Side-chain swaps in a minibinder against a Bacteroidota nucleic acid-binding protein

Target, a nucleic acid-binding protein from Bacteroidota, or possibly one domain of it: MPDVVIADTSCLILLYKIDELDLLCQLYGKVIITQDVANEFIHRVPDWIEISQDVDKQLQALLELELDKGEASSISLALKIRNATLILDDLKARKVADKLELIYTGTFGMIVKSKLAGIIESVKPIIVKIKGTNFRISEKIIEETLREAGER

Starting minibinder, 89 residues: MKKKDRYYRIKFKNIRAYFIVEGDKLYFLTKKDGEAKIADKREDVIEGLYSLYREIKKHLGEPYYEEPISEEEAKKALDEFEKFYKKQQ

The site is a largely helical surface where target leucines L59, L62, L63, L65, L79 and L100 are bordered by polar residues such as D56, Q58, E66 and K99. At one side, a target helix ends at K80 and runs into a loop at I81 and R82. The binder covers the site with its first helix, the loop that follows and several strands.

All structures and outcomes here are computed estimates of the interface, and none has been tested by experiment. Each variant is compared with the baseline, the best design up to that point, and every swap is in the binder.

1. Y50D with K57L is predicted to be severely damaging. In the starting binder helix, Y50 hydrogen-bonds to target E66 and lies against V96, K99 and L100, while binder K57 touches target L79 and L102 and bonds to the backbone of I81. The variant has no reliable placement on the target. Aspartate probably cannot replace the ring's packing, and a leucine side chain cannot donate a hydrogen bond, but either swap could be responsible.

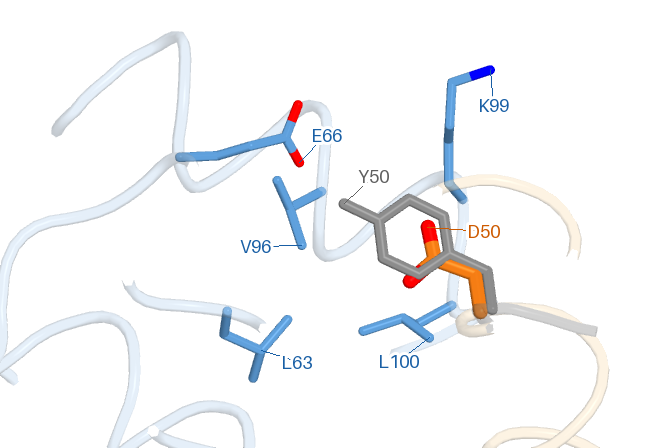
Y50D is laid onto the earlier design's pose, with the old side chain gray, the new one orange and target L63, E66, V96, K99 and L100 blue. Only one of the repeated predictions is pictured each time, with dashes for its possible hydrogen bonds; the text counts only contacts that most of the models share.

2. K57R alone is predicted to be advantageous. Arginine keeps the contacts with target L79, L102 and the I81 backbone, and adds a hydrogen bond to the R82 backbone. Its broad, positive tip plausibly suits the carbonyls left exposed where a helix ends. Elsewhere, binder Y8 gains target L62 and binder L60 loses target I81. The swap is carried forward.

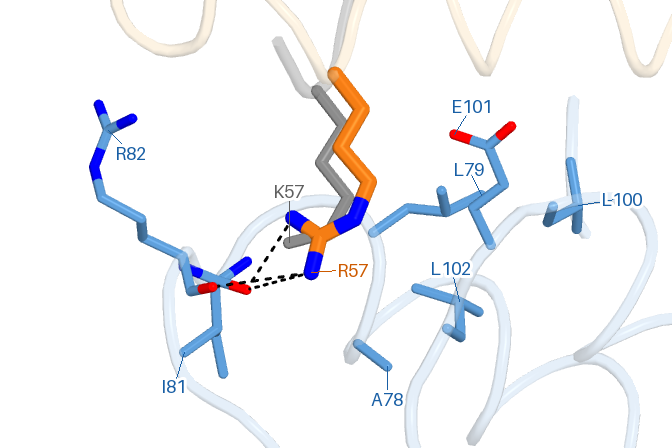
K57R is shown with target A78, L79, I81, R82 and L102.

3. Pairing R57Q with L60W is predicted to do heavy damage. Glutamine retains target L79 but gives up L102 and the backbone bonds to I81 and R82. In the binder loop, tryptophan covers target K80 and R82 as leucine does, and also reaches I81. The losses at position 57 are the more obvious explanation, though the bulkier loop residue may contribute.

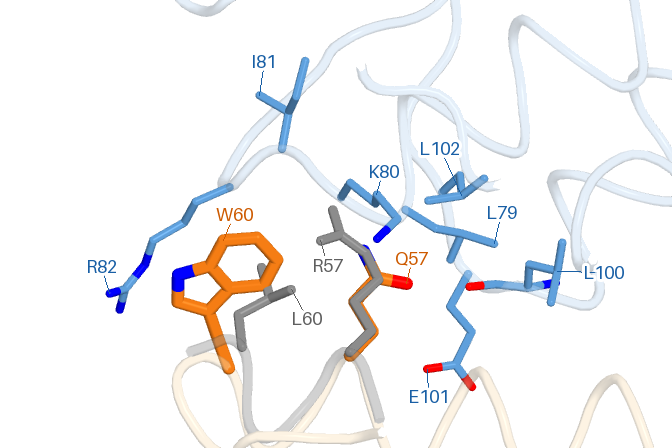
R57Q and L60W appear beside target L79, K80, I81, R82 and L102.

4. For F19M with R57D, the prediction is severe damage. Baseline F19, on the second strand, rests against target L62 and L65, while binder R57 bonds to the target loop. The variant cannot be docked with confidence, so its contacts are unknown. A short, negative side chain is likely a poor partner for backbone carbonyls, although its effect cannot be separated from losing the ring at 19.

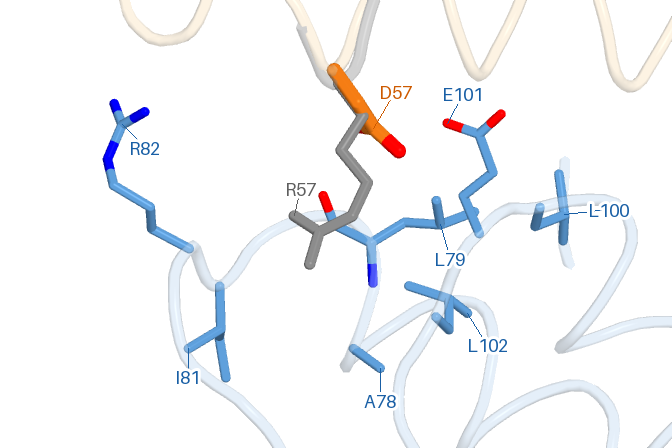
R57D is laid onto the earlier design's pose near target A78, L79, I81 and R82.

5. F19L and R54W together are predicted to be highly damaging. R54, on the binder helix, bonds to the backbone of target K99 and lies along L100 and E101, and binder F19 covers target L62 and L65. No dependable complex emerges after the swaps. Rigid tryptophan may fail to reproduce arginine's bond, or leucine may leave the target leucines less well covered.

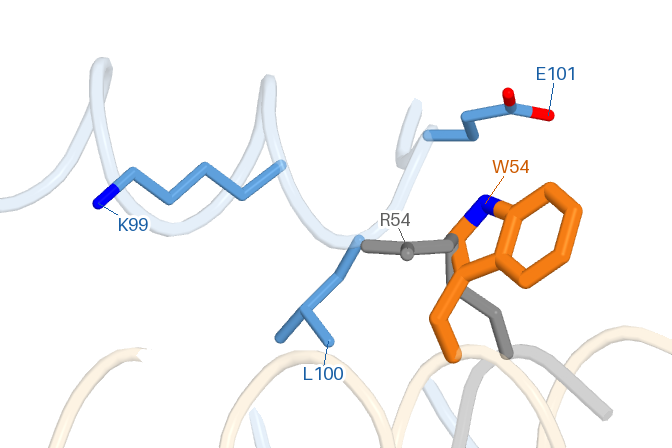
R54W is shown with target K99, L100 and E101.

6. V21Q with E66V brings a predicted advantage. Binder E66, on the fifth strand, sits close to target D56, another negative charge. Valine removes that pairing and still touches target Q58. Position 21, on the second strand, only grazes target L65 before and after, so relief of repulsion is the likelier cause. Binder R6 also gains a bond to the target A61 backbone, and binder Y53 picks up target L63 and L79 as binder R57 loses its packing against L79. Both swaps enter the baseline.

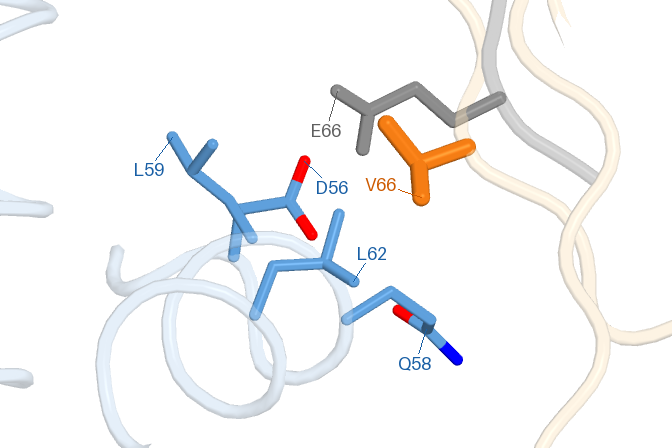
Binder E66V appears with target D56, Q58, L59 and L62.

7. L60V is predicted to be damaging. Valine keeps leucine's contacts with target K80 and R82, adds I81 and bonds to R82 through its own backbone. Binder R57 regains target L79 and binder Y64 reaches target L59, but R57 loses a bond to the target A78 backbone. These mixed changes do not clearly explain the result.

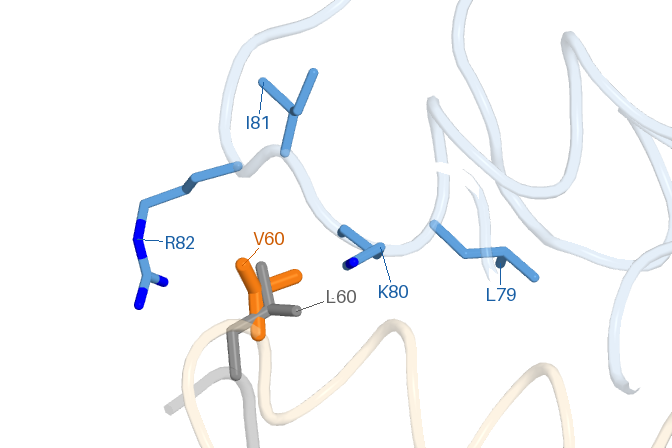
L60V is shown beside target L79, K80, I81 and R82.

8. Y53F with Y65S is predicted to be strongly advantageous. From the binder helix, Y53 lies among target L59, L63, L79 and L100. Phenylalanine keeps them all and adds L62, while binder Y50 gains target L63. Removing a hydroxyl from such nonpolar surroundings may avoid the cost of burying it without a partner. Position 65, on the fifth strand, makes no lasting target contact in either form, though an indirect contribution remains possible. Both swaps are kept.

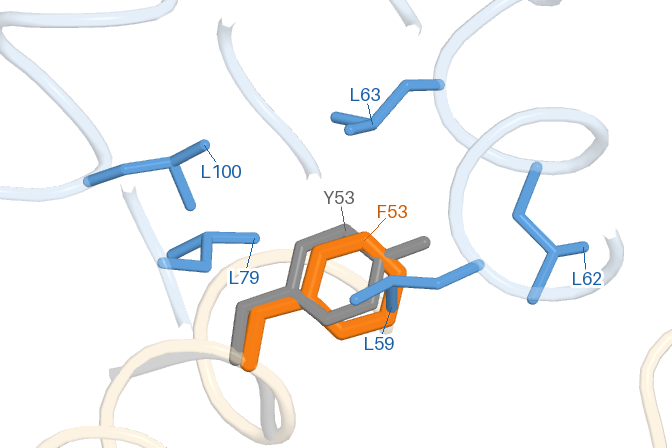
Y53F is shown among target L59, L62, L63, L79 and L100.

9. The reversal R57K is predicted to be tolerated, with little change either way. Baseline arginine now bonds to the backbones of target A78, L79, I81 and R82. Lysine keeps the bonds to I81 and R82 and the packing against L79 and L102, which may be enough here. Arginine's edge in variant 2 thus seems to depend on the surrounding design. The baseline retains R57.

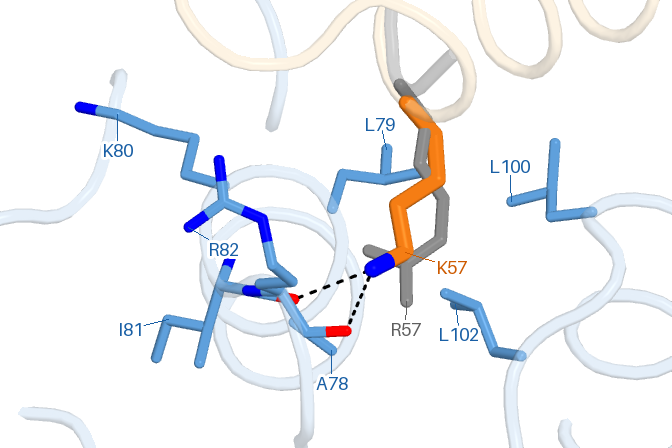
R57K appears with target A78, L79, I81, R82 and L102.

10. Combining R57Y with Y64K is predicted to be very damaging. Tyrosine at 57 touches only target L79, losing L102 and all of arginine's backbone bonds. In the binder loop, K64 forms a salt bridge with target D56 in place of tyrosine's hydrogen bond and packing. Binder F53 also loses target L79, and binder L60 loses target R82. The new charge pair apparently cannot offset these losses.

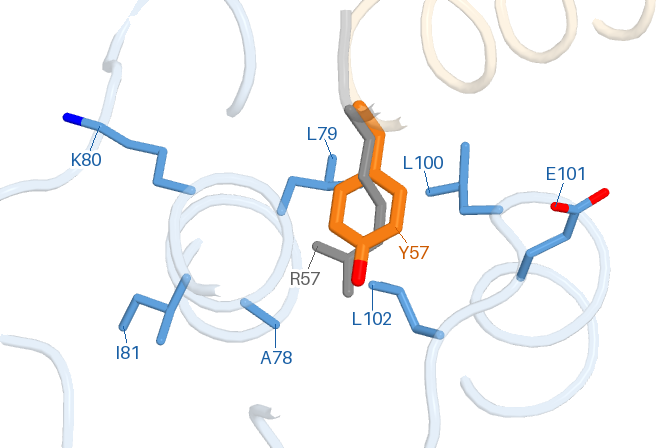
R57Y is shown with target A78, L79, K80, I81 and L102.

11. L60N on its own is damaging in the prediction. Asparagine trades leucine's packing against target K80 and R82 for a hydrogen bond to the K80 backbone. Nearby, binder R57 loses its bonds to target A78, L79 and I81. Together with L60V, this suggests that leucine helps hold the arginine in position.

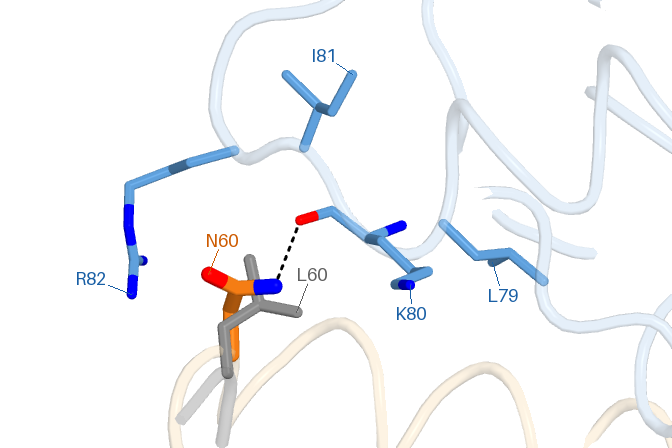
L60N appears beside target L79, K80, I81 and R82.

12. H59Y is predicted to be tolerated, leaving the design about level with the baseline. Neither residue at this loop position makes a persistent contact with the target, which probably explains the indifference. The swap is not kept.

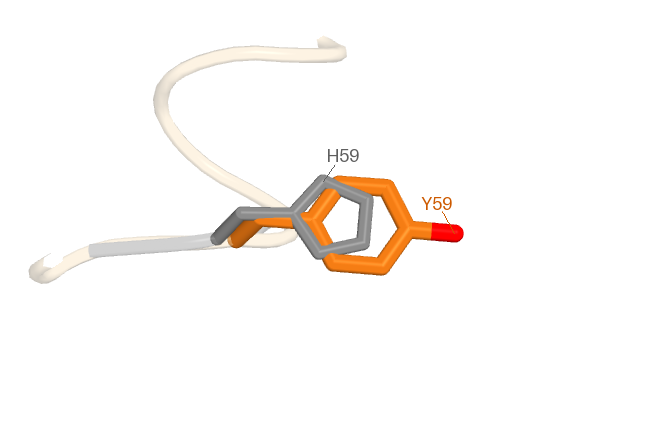
H59Y is shown with no target residue close enough to be drawn.

13. R57F with Y64K is predicted to be damaging. Phenylalanine preserves the packing against target L79 and L102 but cannot make arginine's backbone bonds. Binder K64 replaces tyrosine's hydrogen bond to target D56 with a salt bridge and touches target L59, while binder F53 loses target L79. The contacts with L102 and L59 may be why the setback is smaller than in variant 10.

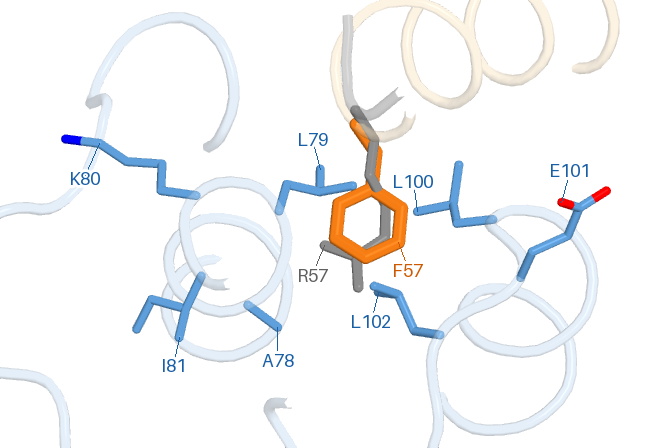
R57F is shown near target A78, L79, K80, I81 and L102.

14. The prediction for Y8H is that it is tolerated, with no clear gain. On the first strand, Y8 lies against target Q58 and L62. Histidine keeps L62 and hydrogen-bonds to Q58, while binder I10 and I46 gain target L62 and L65, respectively. The smaller polar ring appears to be an even trade, and Y8 stays.

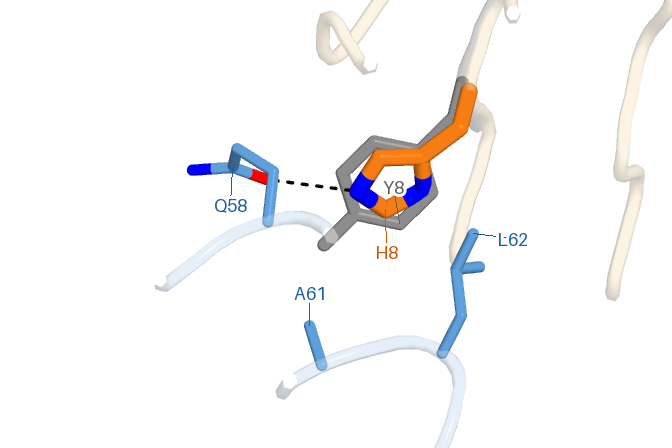
Y8H appears with target Q58, A61 and L62.

15. Damage is predicted for F19V with R57N. Valine still reaches target L62 but not L65. Asparagine keeps the packing and backbone bond at target L79 and loses arginine's other contacts. Binder R42 gains a salt bridge to target E66 and binder I46 gains target L65, but the hydrogen bonds from binder Y50 to target E66 and from binder R6 to target A61 disappear. Both new side chains may simply be too short.

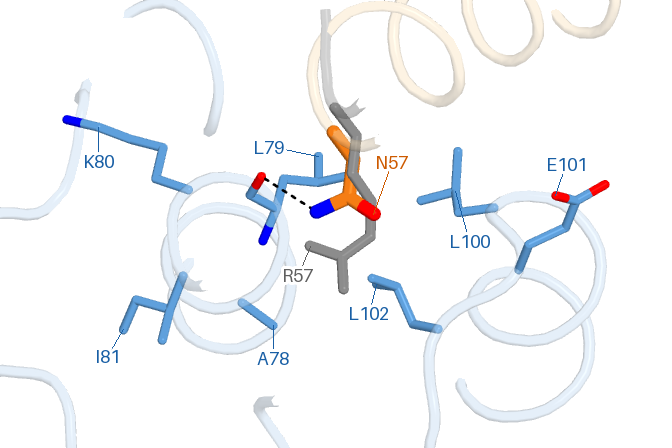
R57N is shown with target A78, L79, K80, I81 and L102.

16. Y8L with F53Y is predicted to be severely damaging. Leucine at 8 keeps target L62 but loses Q58, and tyrosine at 53 loses target L79 while retaining the other leucines. Binder R6 loses its bond to target A61, and binder Y50 loses target L63. The result fits the idea that a hydroxyl at 53 is costly, though neither this variant nor variant 8 isolates it.

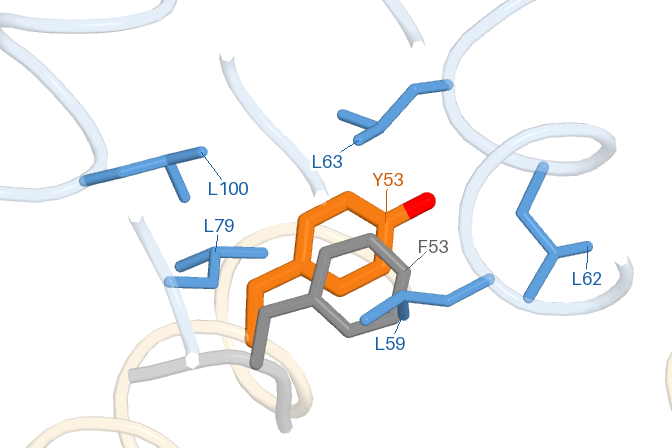
F53Y appears among target L59, L62, L63, L79 and L100.

The best design overall is variant 8, which carries V21Q, Y53F, K57R, Y65S and E66V. Its modelled interface is confident and ranks far above that of the start.

Its sequence: MKKKDRYYRIKFKNIRAYFIQEGDKLYFLTKKDGEAKIADKREDVIEGLYSLFREIRKHLGEPYSVEPISEEEAKKALDEFEKFYKKQQ

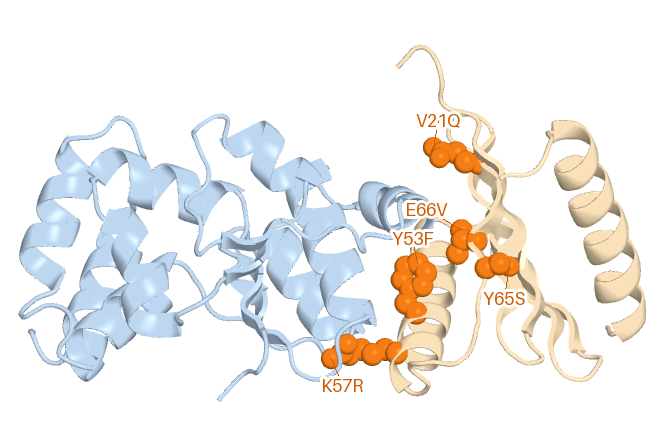
The whole final complex is shown with the target pale blue, the binder pale orange and the side chains that differ from the start as orange spheres.

The predictions favor a binder that covers the target's leucines with nonpolar side chains and reaches the backbone around them with long hydrogen-bond donors. On the binder helix, that means phenylalanine at 53 and arginine at 57, with lysine comparable at 57 in the final setting. Leucine at binder 60 does better than valine or asparagine. Binder F19, Y50 and R54 also look worth keeping, although each is changed only alongside another swap.

At the edges, the predictions accept tyrosine or histidine at binder 8 and 59, and lean toward an uncharged residue at binder 66, near target D56. They disfavor every variant that puts an acidic, neutral polar, aliphatic or aromatic residue at binder 57, though each of those carries a second swap. A new polar contact at the edge does not appear to repay the loss of backbone bonds where the target helix ends.